Changing a minibinder against a DUF177 domain protein

The target is a DUF177 domain-containing protein from Peptostreptococcaceae.

Target sequence: MKISLEKLLKKEVDTLDLHFCDEIDTINYQGRNFKFTSPVKVDGKIFRAHEGLYLDCNIEFSTIDLCSRCLKEVETSILSHVKGFLVTSEEEIFEEEDTFVYNGDELDFTEIIENAFILNIPSKILCKENCKGICDKCGVNLNEAQCECFKKEENEEFIDPRLSKLKDFFKNS

Starting binder: SWQKIIEQFLEKFEERAKKAKTYEELELLHRKYAFKFKLYMRRQFKKLGLPDKEKQRVIAEFNERIDELFEIFALIIALNN

A model of the two together, with the target as the first chain:
């Protein structure tokens, strides 16, 4: 989504209201594909501050990804508050994190959306707090069923018979 | 050359990483600077009409170096906690 800054740059207006949806389907980050379940929603403004043009908006993401333990699909809602000054590529500097680059009189909001999403990705996604995961041997979801592969290990920790003998030996010493 | 640009971004990352007190803070800084560098390279290569293969090589070099710094600072945080 590209936004024209022309009226702000020519001082024809002091504020540009932002209220739109972007139809981004997926974002790739570090080999992962994050799929969006609805359009990305942007609501806020760009205005002229004393030091330049300033962006202040909220970006809402609705994503679906896989649980880290059981691989079940999990829908996550993320709200990001985005603030910062707009600078040109000639003015791009390595100062504080609150700057966004525009080219000519256009702002490519796709980059801003990508940045906001990447900074708000949870490090670990679970379908529920105590997810049991999947069986390593057969792949069944242990939250929904039991498998025969798991029954030998289900309720007790096995002690190797050799270790059991050692335990008894030290206990009687 | 791109080496000077890489070093400028790494220097800024290092300045911020020294102030990080938790692994979570450091991890967010790592994401931020990795993405900032990727965007900078995307814009520069588009502006100059340079081949995508060279862009990917420069980004890979940066990622390797920032990952090394991240691991050092992550260890420092772990030792201080």
């Amino acid at each position: 989504m590209k936004i024209s800054l022309e009226k702000l740059l020519k001082k024809e207006v002091d504020t540009l209201d932002l209220h739109f949806c972007d139809e981004i389907d997926t974002i790739n980050y570090q080999g992962r594909n994050f799929k969006f379940t609805s359009p990305v929603k942007v609501d806020g403004k760009i205005f002229r501050a004393h030091e330049g043009l300033y962006l202040d908006c909220n970006i809402e993401f609705s994503t679906i990804d896989l649980c880290s333990r059981c691989l079940k699909e999990v829908e996550t809602s993320i709200l990001s508050h985005v603030k910062g000054f707009l600078v040109t590529s000639e003015e791009e500097i390595f100062e504080e994190e609150d700057t966004f680059v525009y080219n000519g009189d256009e702002l490519d909001f796709t980059e801003i959306i990508e940045n906001a999403f990447i900074l708000n990705i949870p490090s670990k996604i679970l379908c529920k707090e105590n997810c049991k995961g999947i069986c390593d041997k057969c792949g069944v979801n242990l939250n929904e069923a039991q498998c025969e592969c798991f029954k030998k290990e289900e309720n007790e920790e096995f002690i190797d018979p050799r270790l059991s003998k050692l335990k008894d030996f030290f206990k009687n010493s | 050359s791109w080496q000077k640009i890489i070093e400028q971004f790494l220097e800024k990352f290092e300045e911020r990483a020294k102030k990080a007190k938790t692994y979570e803070e450091l991890e967010l800084l790592h994401r931020k600077y990795a993405f900032k560098f990727k965007l900078y390279m995307r814009r520069q290569f588009k502006k100059l009409g340079l081949p995508d293969k060279e862009k990917q090589r420069v980004i890979a070099e940066f990622n390797e170096r920032i990952d090394e710094l991240f691991e050092i600072f992550a260890l420092i945080i772990a030792l201080n906690n």

Every structure and outcome described here comes from a model's prediction, and none from an experiment.

The first trial changes glutamine 8 to tyrosine in the binder's first helix. The variant looks like a far worse binder than the incumbent, the best design so far, in the prediction. Gln8 has no steady target contact, yet with Tyr8 the binder cannot be placed reliably. The contacts do not explain why.

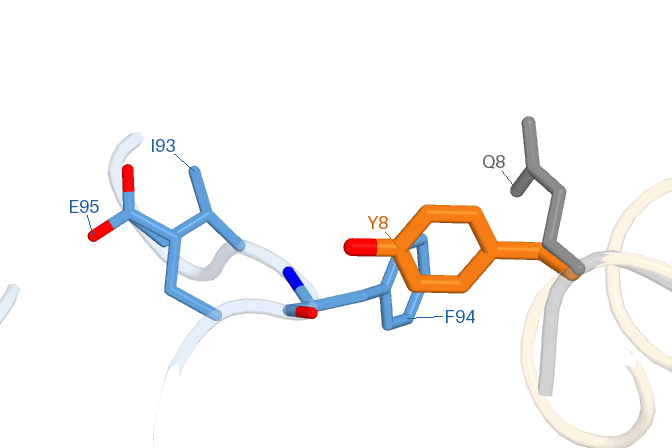
Glutamine 8 to tyrosine, overlaid on the earlier pose near target Ile93, Phe94 and Glu95, with the old side chain gray, the new one orange and target residues blue. The close-ups each come from a single predicted structure, whose polar contacts are dashed; the description keeps to bonds found in a majority of the models.

Trial 2 changes lysine 12 to methionine in the first helix and arginine 31 to valine in the second. The predicted effect on binding is strongly unfavorable. Lys12 rests on target Phe94, while Arg31 lies against target Ile118 and Ile121 and hydrogen-bonds to their backbones. Valine cannot make those bonds, but the pair shares the blame for a variant with no dependable pose.

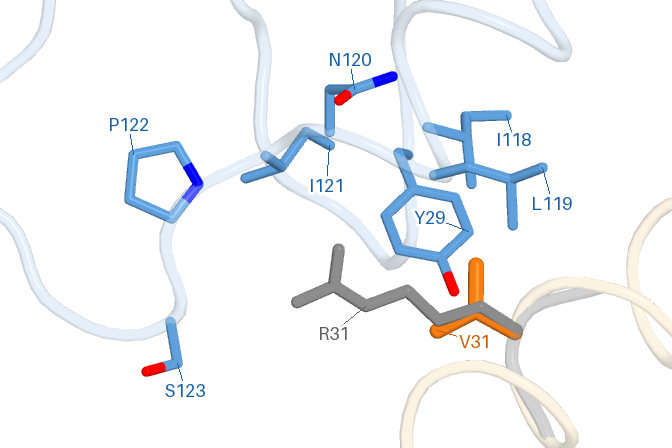
Arginine 31 to valine, overlaid on the earlier pose beside target Tyr29 and Ile118 through Ser123.

Trial 3 changes lysine 32 to tyrosine in the second helix. This seems to leave predicted affinity about intact. Lys32's salt bridge to target Glu97 gives way to a tyrosine that hydrogen-bonds to target Asp98 and touches it and Leu119. Binder Lys36 also gains a bond to the backbone of target Thr99. The exchange appears even, and the incumbent stays.

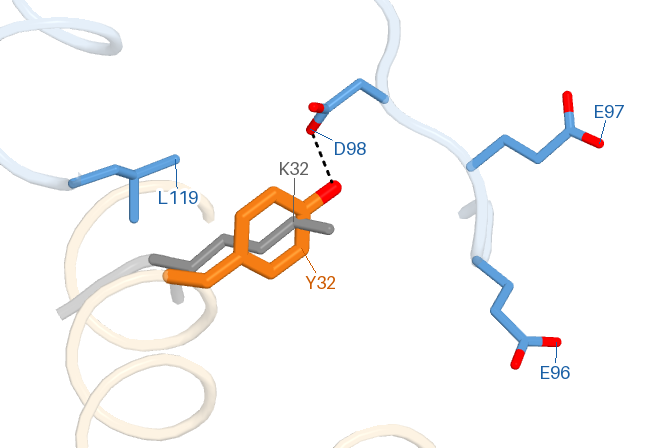
Lysine 32 to tyrosine, with target Glu96, Glu97, Asp98 and Leu119.

Trial 4 changes arginine 31 to isoleucine. The modelled variant looks like a much poorer binder than the incumbent and has no reliable pose. Isoleucine might seem a natural partner for target Ile118 and Ile121, but its side chain cannot hydrogen-bond to their backbones.

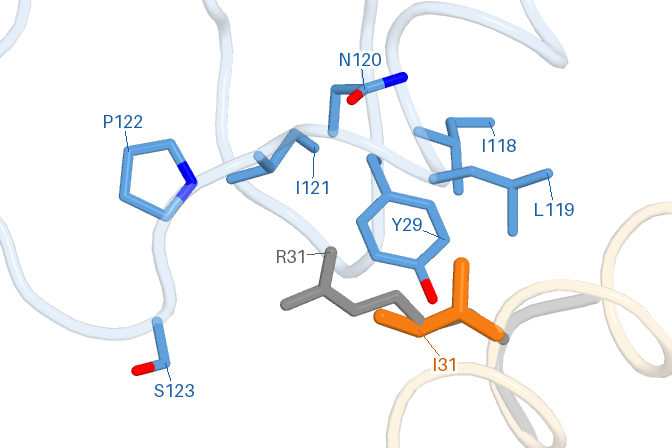
Arginine 31 to isoleucine, overlaid on the earlier pose beside target Tyr29 and Ile118 through Ser123.

Trial 5 changes arginine 31 to glutamine. The computed effect on binding is heavily unfavorable, again with an uncertain pose. Glutamine can donate hydrogen bonds but is shorter and uncharged. The site probably needs arginine's reach and its guanidinium group, which can serve several backbone carbonyls at once.

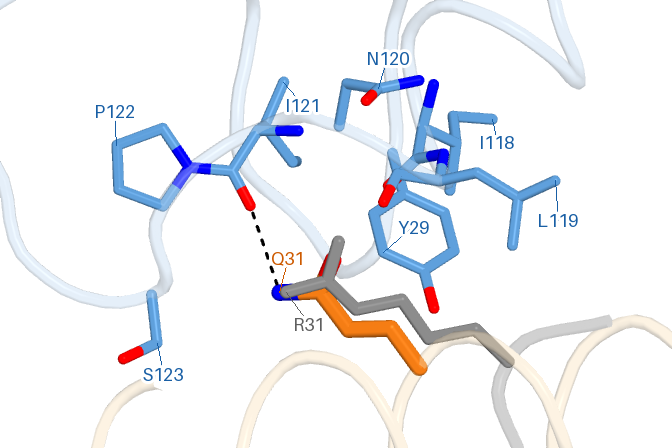
Arginine 31 to glutamine, with target Tyr29 and Ile118 through Ser123.

Trial 6 changes leucine 28 to alanine and arginine 42 to isoleucine, both in the second helix. Together they seem to diminish predicted affinity sharply, leaving no trustworthy pose. Leu28 only grazes target Leu119, whereas Arg42 forms a salt bridge with target Glu114. Losing the bridge is a plausible cause, though the trial cannot separate the changes.

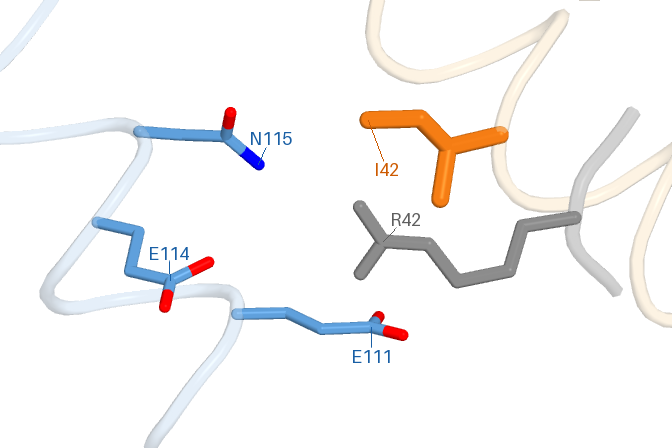
Arginine 42 to isoleucine, with target Glu111, Glu114 and Asn115.

Trial 7 changes phenylalanine 35 to tryptophan and leucine 39 to alanine, a turn apart in the second helix. The variant looks like a better binder than the incumbent in the model. Trp35 keeps phenylalanine's contacts with Glu114, Asn115 and Ile118 on a target helix, extends to Glu111 and hydrogen-bonds to Glu114. Ala39 only brushes target Glu111, where leucine sat snugly, and binder Arg42 gains a salt bridge to that glutamate. The smaller residue may make room for the larger, so neither gets sole credit. Both carry forward.

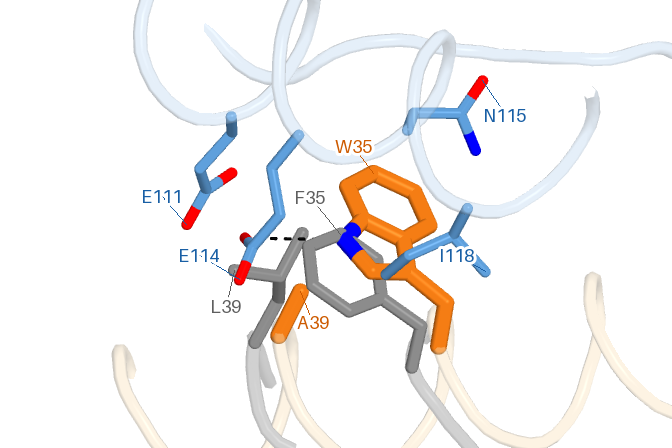
Phenylalanine 35 to tryptophan and leucine 39 to alanine, with target Glu111, Glu114, Asn115 and Ile118.

Trial 8 changes alanine 34 to phenylalanine in the same helix. The predicted effect on binding is favorable. Alanine has no steady contact, while the ring reaches target Tyr29 and Ile118, probably covering nonpolar surface that lay unused. Binder Leu28 and Arg31 settle against target Leu119, and binder Trp35 moves its hydrogen bond to the backbone of target Glu111, although binder Gln8 leaves target Ile93. Phe34 joins the incumbent.

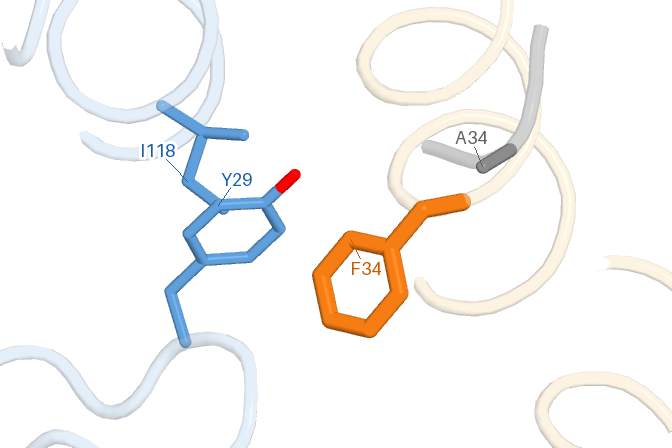
Alanine 34 to phenylalanine, with target Tyr29 and Ile118.

Trial 9 changes phenylalanine 34 to tryptophan. This seems to diminish predicted affinity. The larger ring still meets target Tyr29 and Ile118, but the binder's neighboring Trp35 loses its hold on Ile118. The two tryptophans may crowd each other, and Phe34 stays.

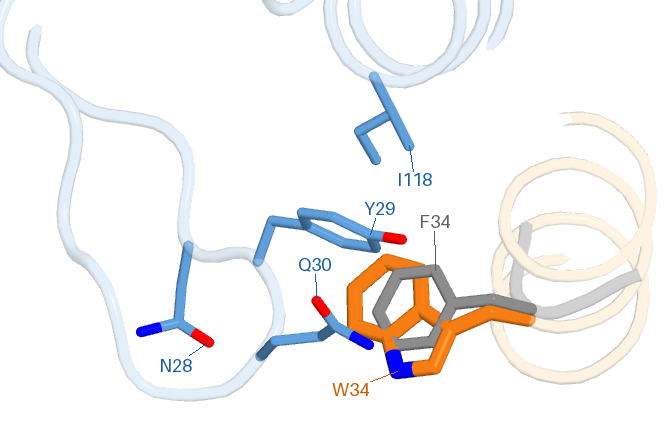
Phenylalanine 34 to tryptophan, with target Asn28, Tyr29, Gln30 and Ile118.

Trial 10 changes tryptophan 35 to tyrosine. The variant is predicted to be a far worse binder than the incumbent. Tyrosine keeps target Asn115 and Ile118 but loses Glu111 and Glu114, including the backbone hydrogen bond. Even relief of a like-charge approach between binder Lys46 and target Lys2 does not compensate. Tryptophan's broad ring and its NH group appear to suit this site better.

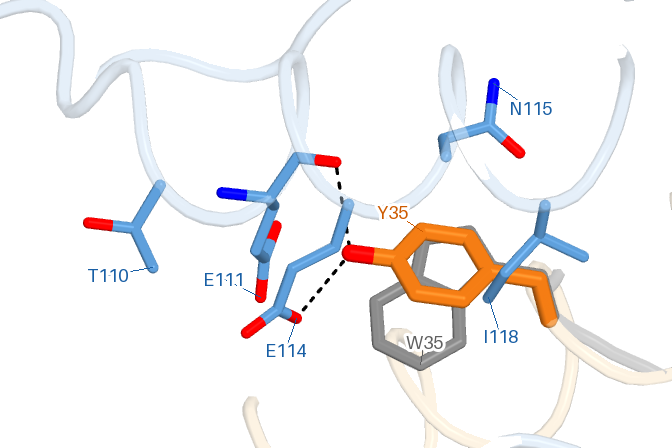
Tryptophan 35 to tyrosine, with the old binder overlaid on the new pose beside target Thr110, Glu111, Glu114, Asn115 and Ile118.

Trial 11 changes phenylalanine 9 to leucine in the first helix. The computed effect on binding is roughly null. Leu9 nestles against target Ile93 and Phe94, where Phe9 has no steady contact. Binder Ile5 also reaches target Phe94 and binder Arg16 pairs with target Glu96, while binder Leu28 leaves target Leu119. Added contacts need not add up to an improvement, and Phe9 stays.

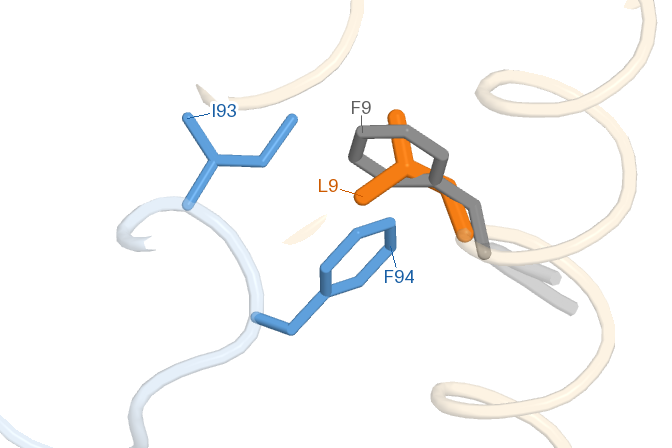
Phenylalanine 9 to leucine, with target Ile93 and Phe94.

Trial 12 changes lysine 36 to glutamate in the second helix. This seems to cut predicted affinity severely. Lys36 only skims target Ile93 and Glu97, and Glu36 makes no steady contact. The binder shifts, its Glu27 and His30 finding target Ser123 and Tyr29 respectively, while its Leu28 and Trp35 lose target Leu119 and Ile118. Repulsion from this acidic stretch of the target is a likely cause, so even a light contact may have a charge preference.

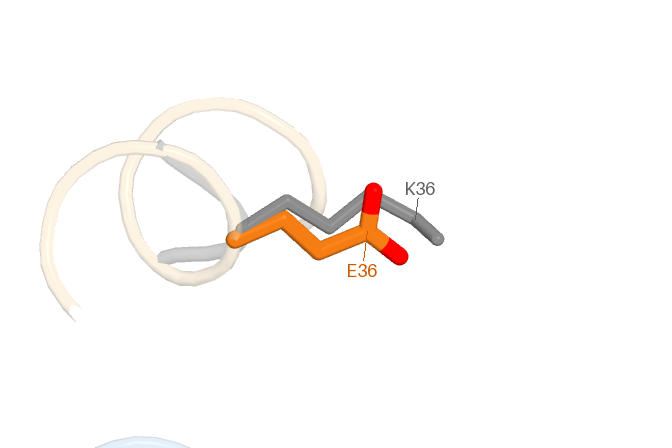
Lysine 36 to glutamate, with the old binder overlaid on the new pose and no target residue near enough to draw.

Trial 13 changes aspartate 67 to asparagine in the third helix. The modelled variant looks like a better binder than the incumbent. Asp67 has no steady contact, whereas Asn67 hydrogen-bonds to target Gln30. Shedding a negative charge may also help against an acidic target. Binder Arg42 trades target Glu114 for Asp108 and Thr110, binder Lys12 meets target Phe94, and binder Leu28 leaves target Leu119. Asn67 carries forward.

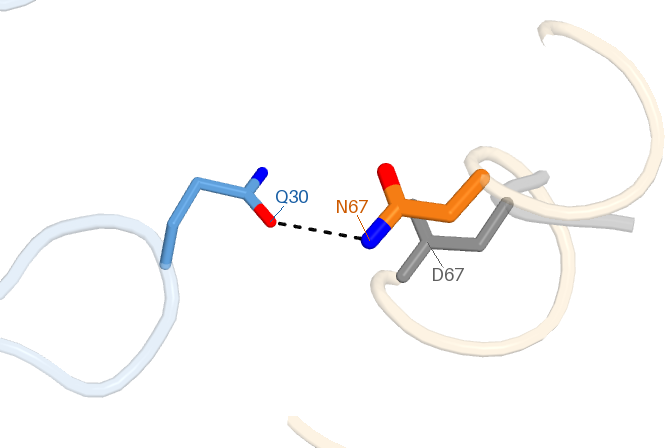
Aspartate 67 to asparagine, with target Gln30.

Trial 14 changes arginine 42 to glutamate. The predicted effect on binding is strongly unfavorable. The salt bridge to target Asp108 and the contact with Thr110 vanish, and Glu42 finds no steady partner. Despite gains at binder Leu28 and Arg31, the binder's Trp35, Ala39 and Asn63 lose target Ile118, Glu111 and Gln30 respectively. As trial 6 also suggests, this position probably needs a positive charge.

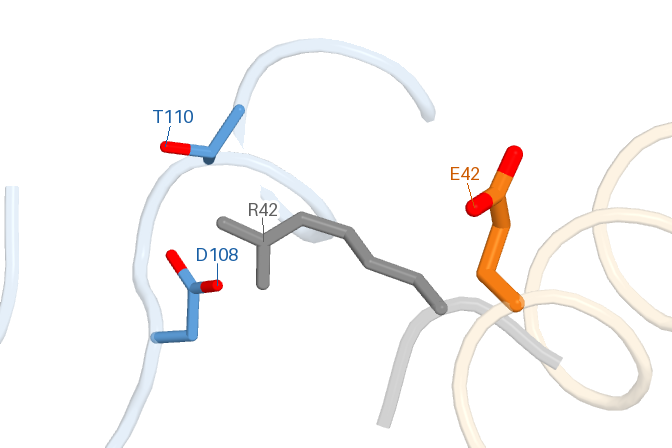
Arginine 42 to glutamate, with target Asp108 and Thr110.

Trial 15 changes tyrosine 33 to glutamate in the second helix. This seems to lower predicted affinity. Tyr33 lies against target Phe94, and Glu33 makes no lasting contact. Binder Lys12 and Arg16 gain backbone bonds along that loop, but binder Phe9 and Lys36 lose target Ile93, and binder Tyr40 loses target Glu90. A carboxylate is probably a poor substitute for a ring beside this nonpolar patch.

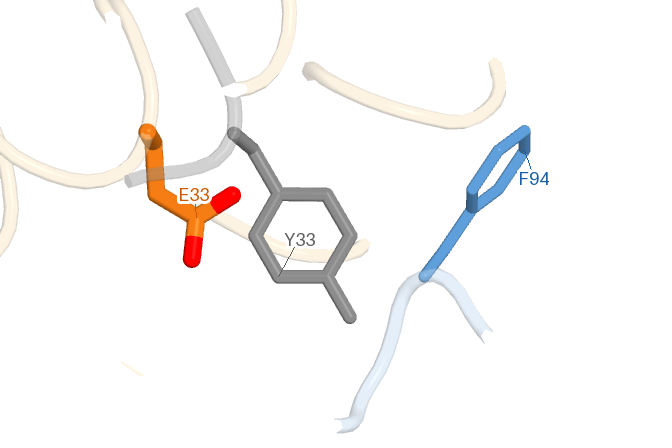
Tyrosine 33 to glutamate, with target Phe94.

Trial 16 changes arginine 43 to phenylalanine in the second helix. The variant looks like a worse binder than the incumbent in the prediction. Arg43 forms salt bridges with target Glu90 and Glu111 while resting on Val101. The ring touches Glu90 and Val101 but cannot pair with charges. The pose shifts, and although binder Lys36 and Tyr40 find new partners, binder Arg42 loses target Asp108 and Thr110. Packing alone apparently cannot replace the bridges.

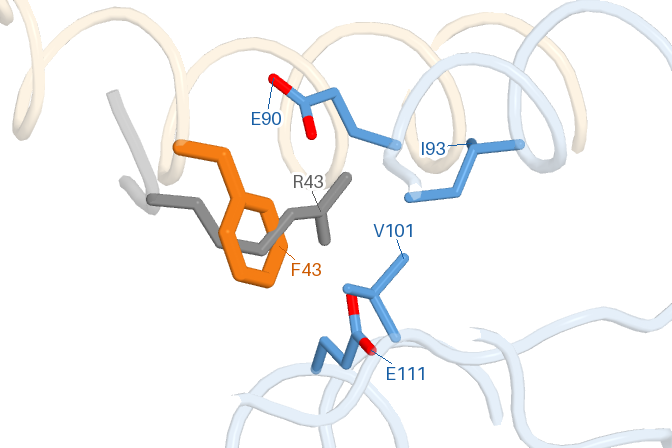
Arginine 43 to phenylalanine, with target Glu90, Ile93, Val101 and Glu111.

The best design is the incumbent from trial 13, carrying Phe34, Trp35, Ala39 and Asn67. It is predicted to bind far better than the starting design, with a confidently modelled interface.

Final binder: SWQKIIEQFLEKFEERAKKAKTYEELELLHRKYFWKFKAYMRRQFKKLGLPDKEKQRVIAEFNERINELFEIFALIIALNN

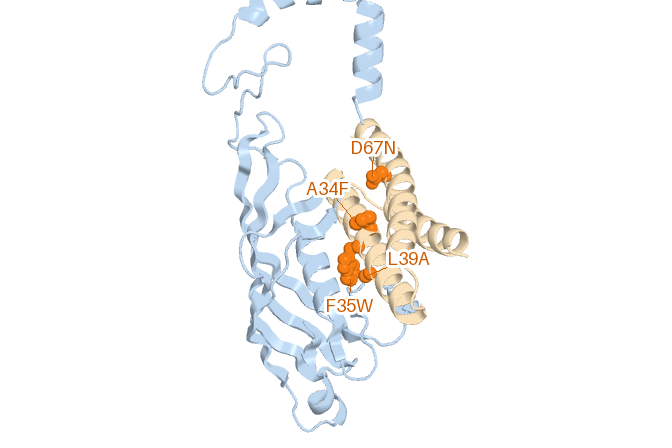
The final complex, with the target pale blue, the binder pale orange and the changed side chains as orange spheres.

For this target, the predictions favor an interface carried mainly by the binder's second helix. At its core, Arg31 bonds to the backbone of target Ile118 and Ile121, Phe34 covers target Tyr29 and Ile118, and Trp35, introduced alongside a small Ala39, spreads along the target helix from Glu111 to Ile118. Around that core they favor positive side chains at binder positions 36, 42 and 43 facing the target's acidic surface, an aromatic residue at 33 against target Phe94, and a neutral amide at 67 for target Gln30. Binder positions 9 and 32 allow some latitude. The predictions argue against shortening Arg31, placing glutamate at 33, 36 or 42, and choosing rings for bulk alone: tyrosine at 8 or 35, tryptophan at 34 and phenylalanine at 43 all fare worse than the residues they replace.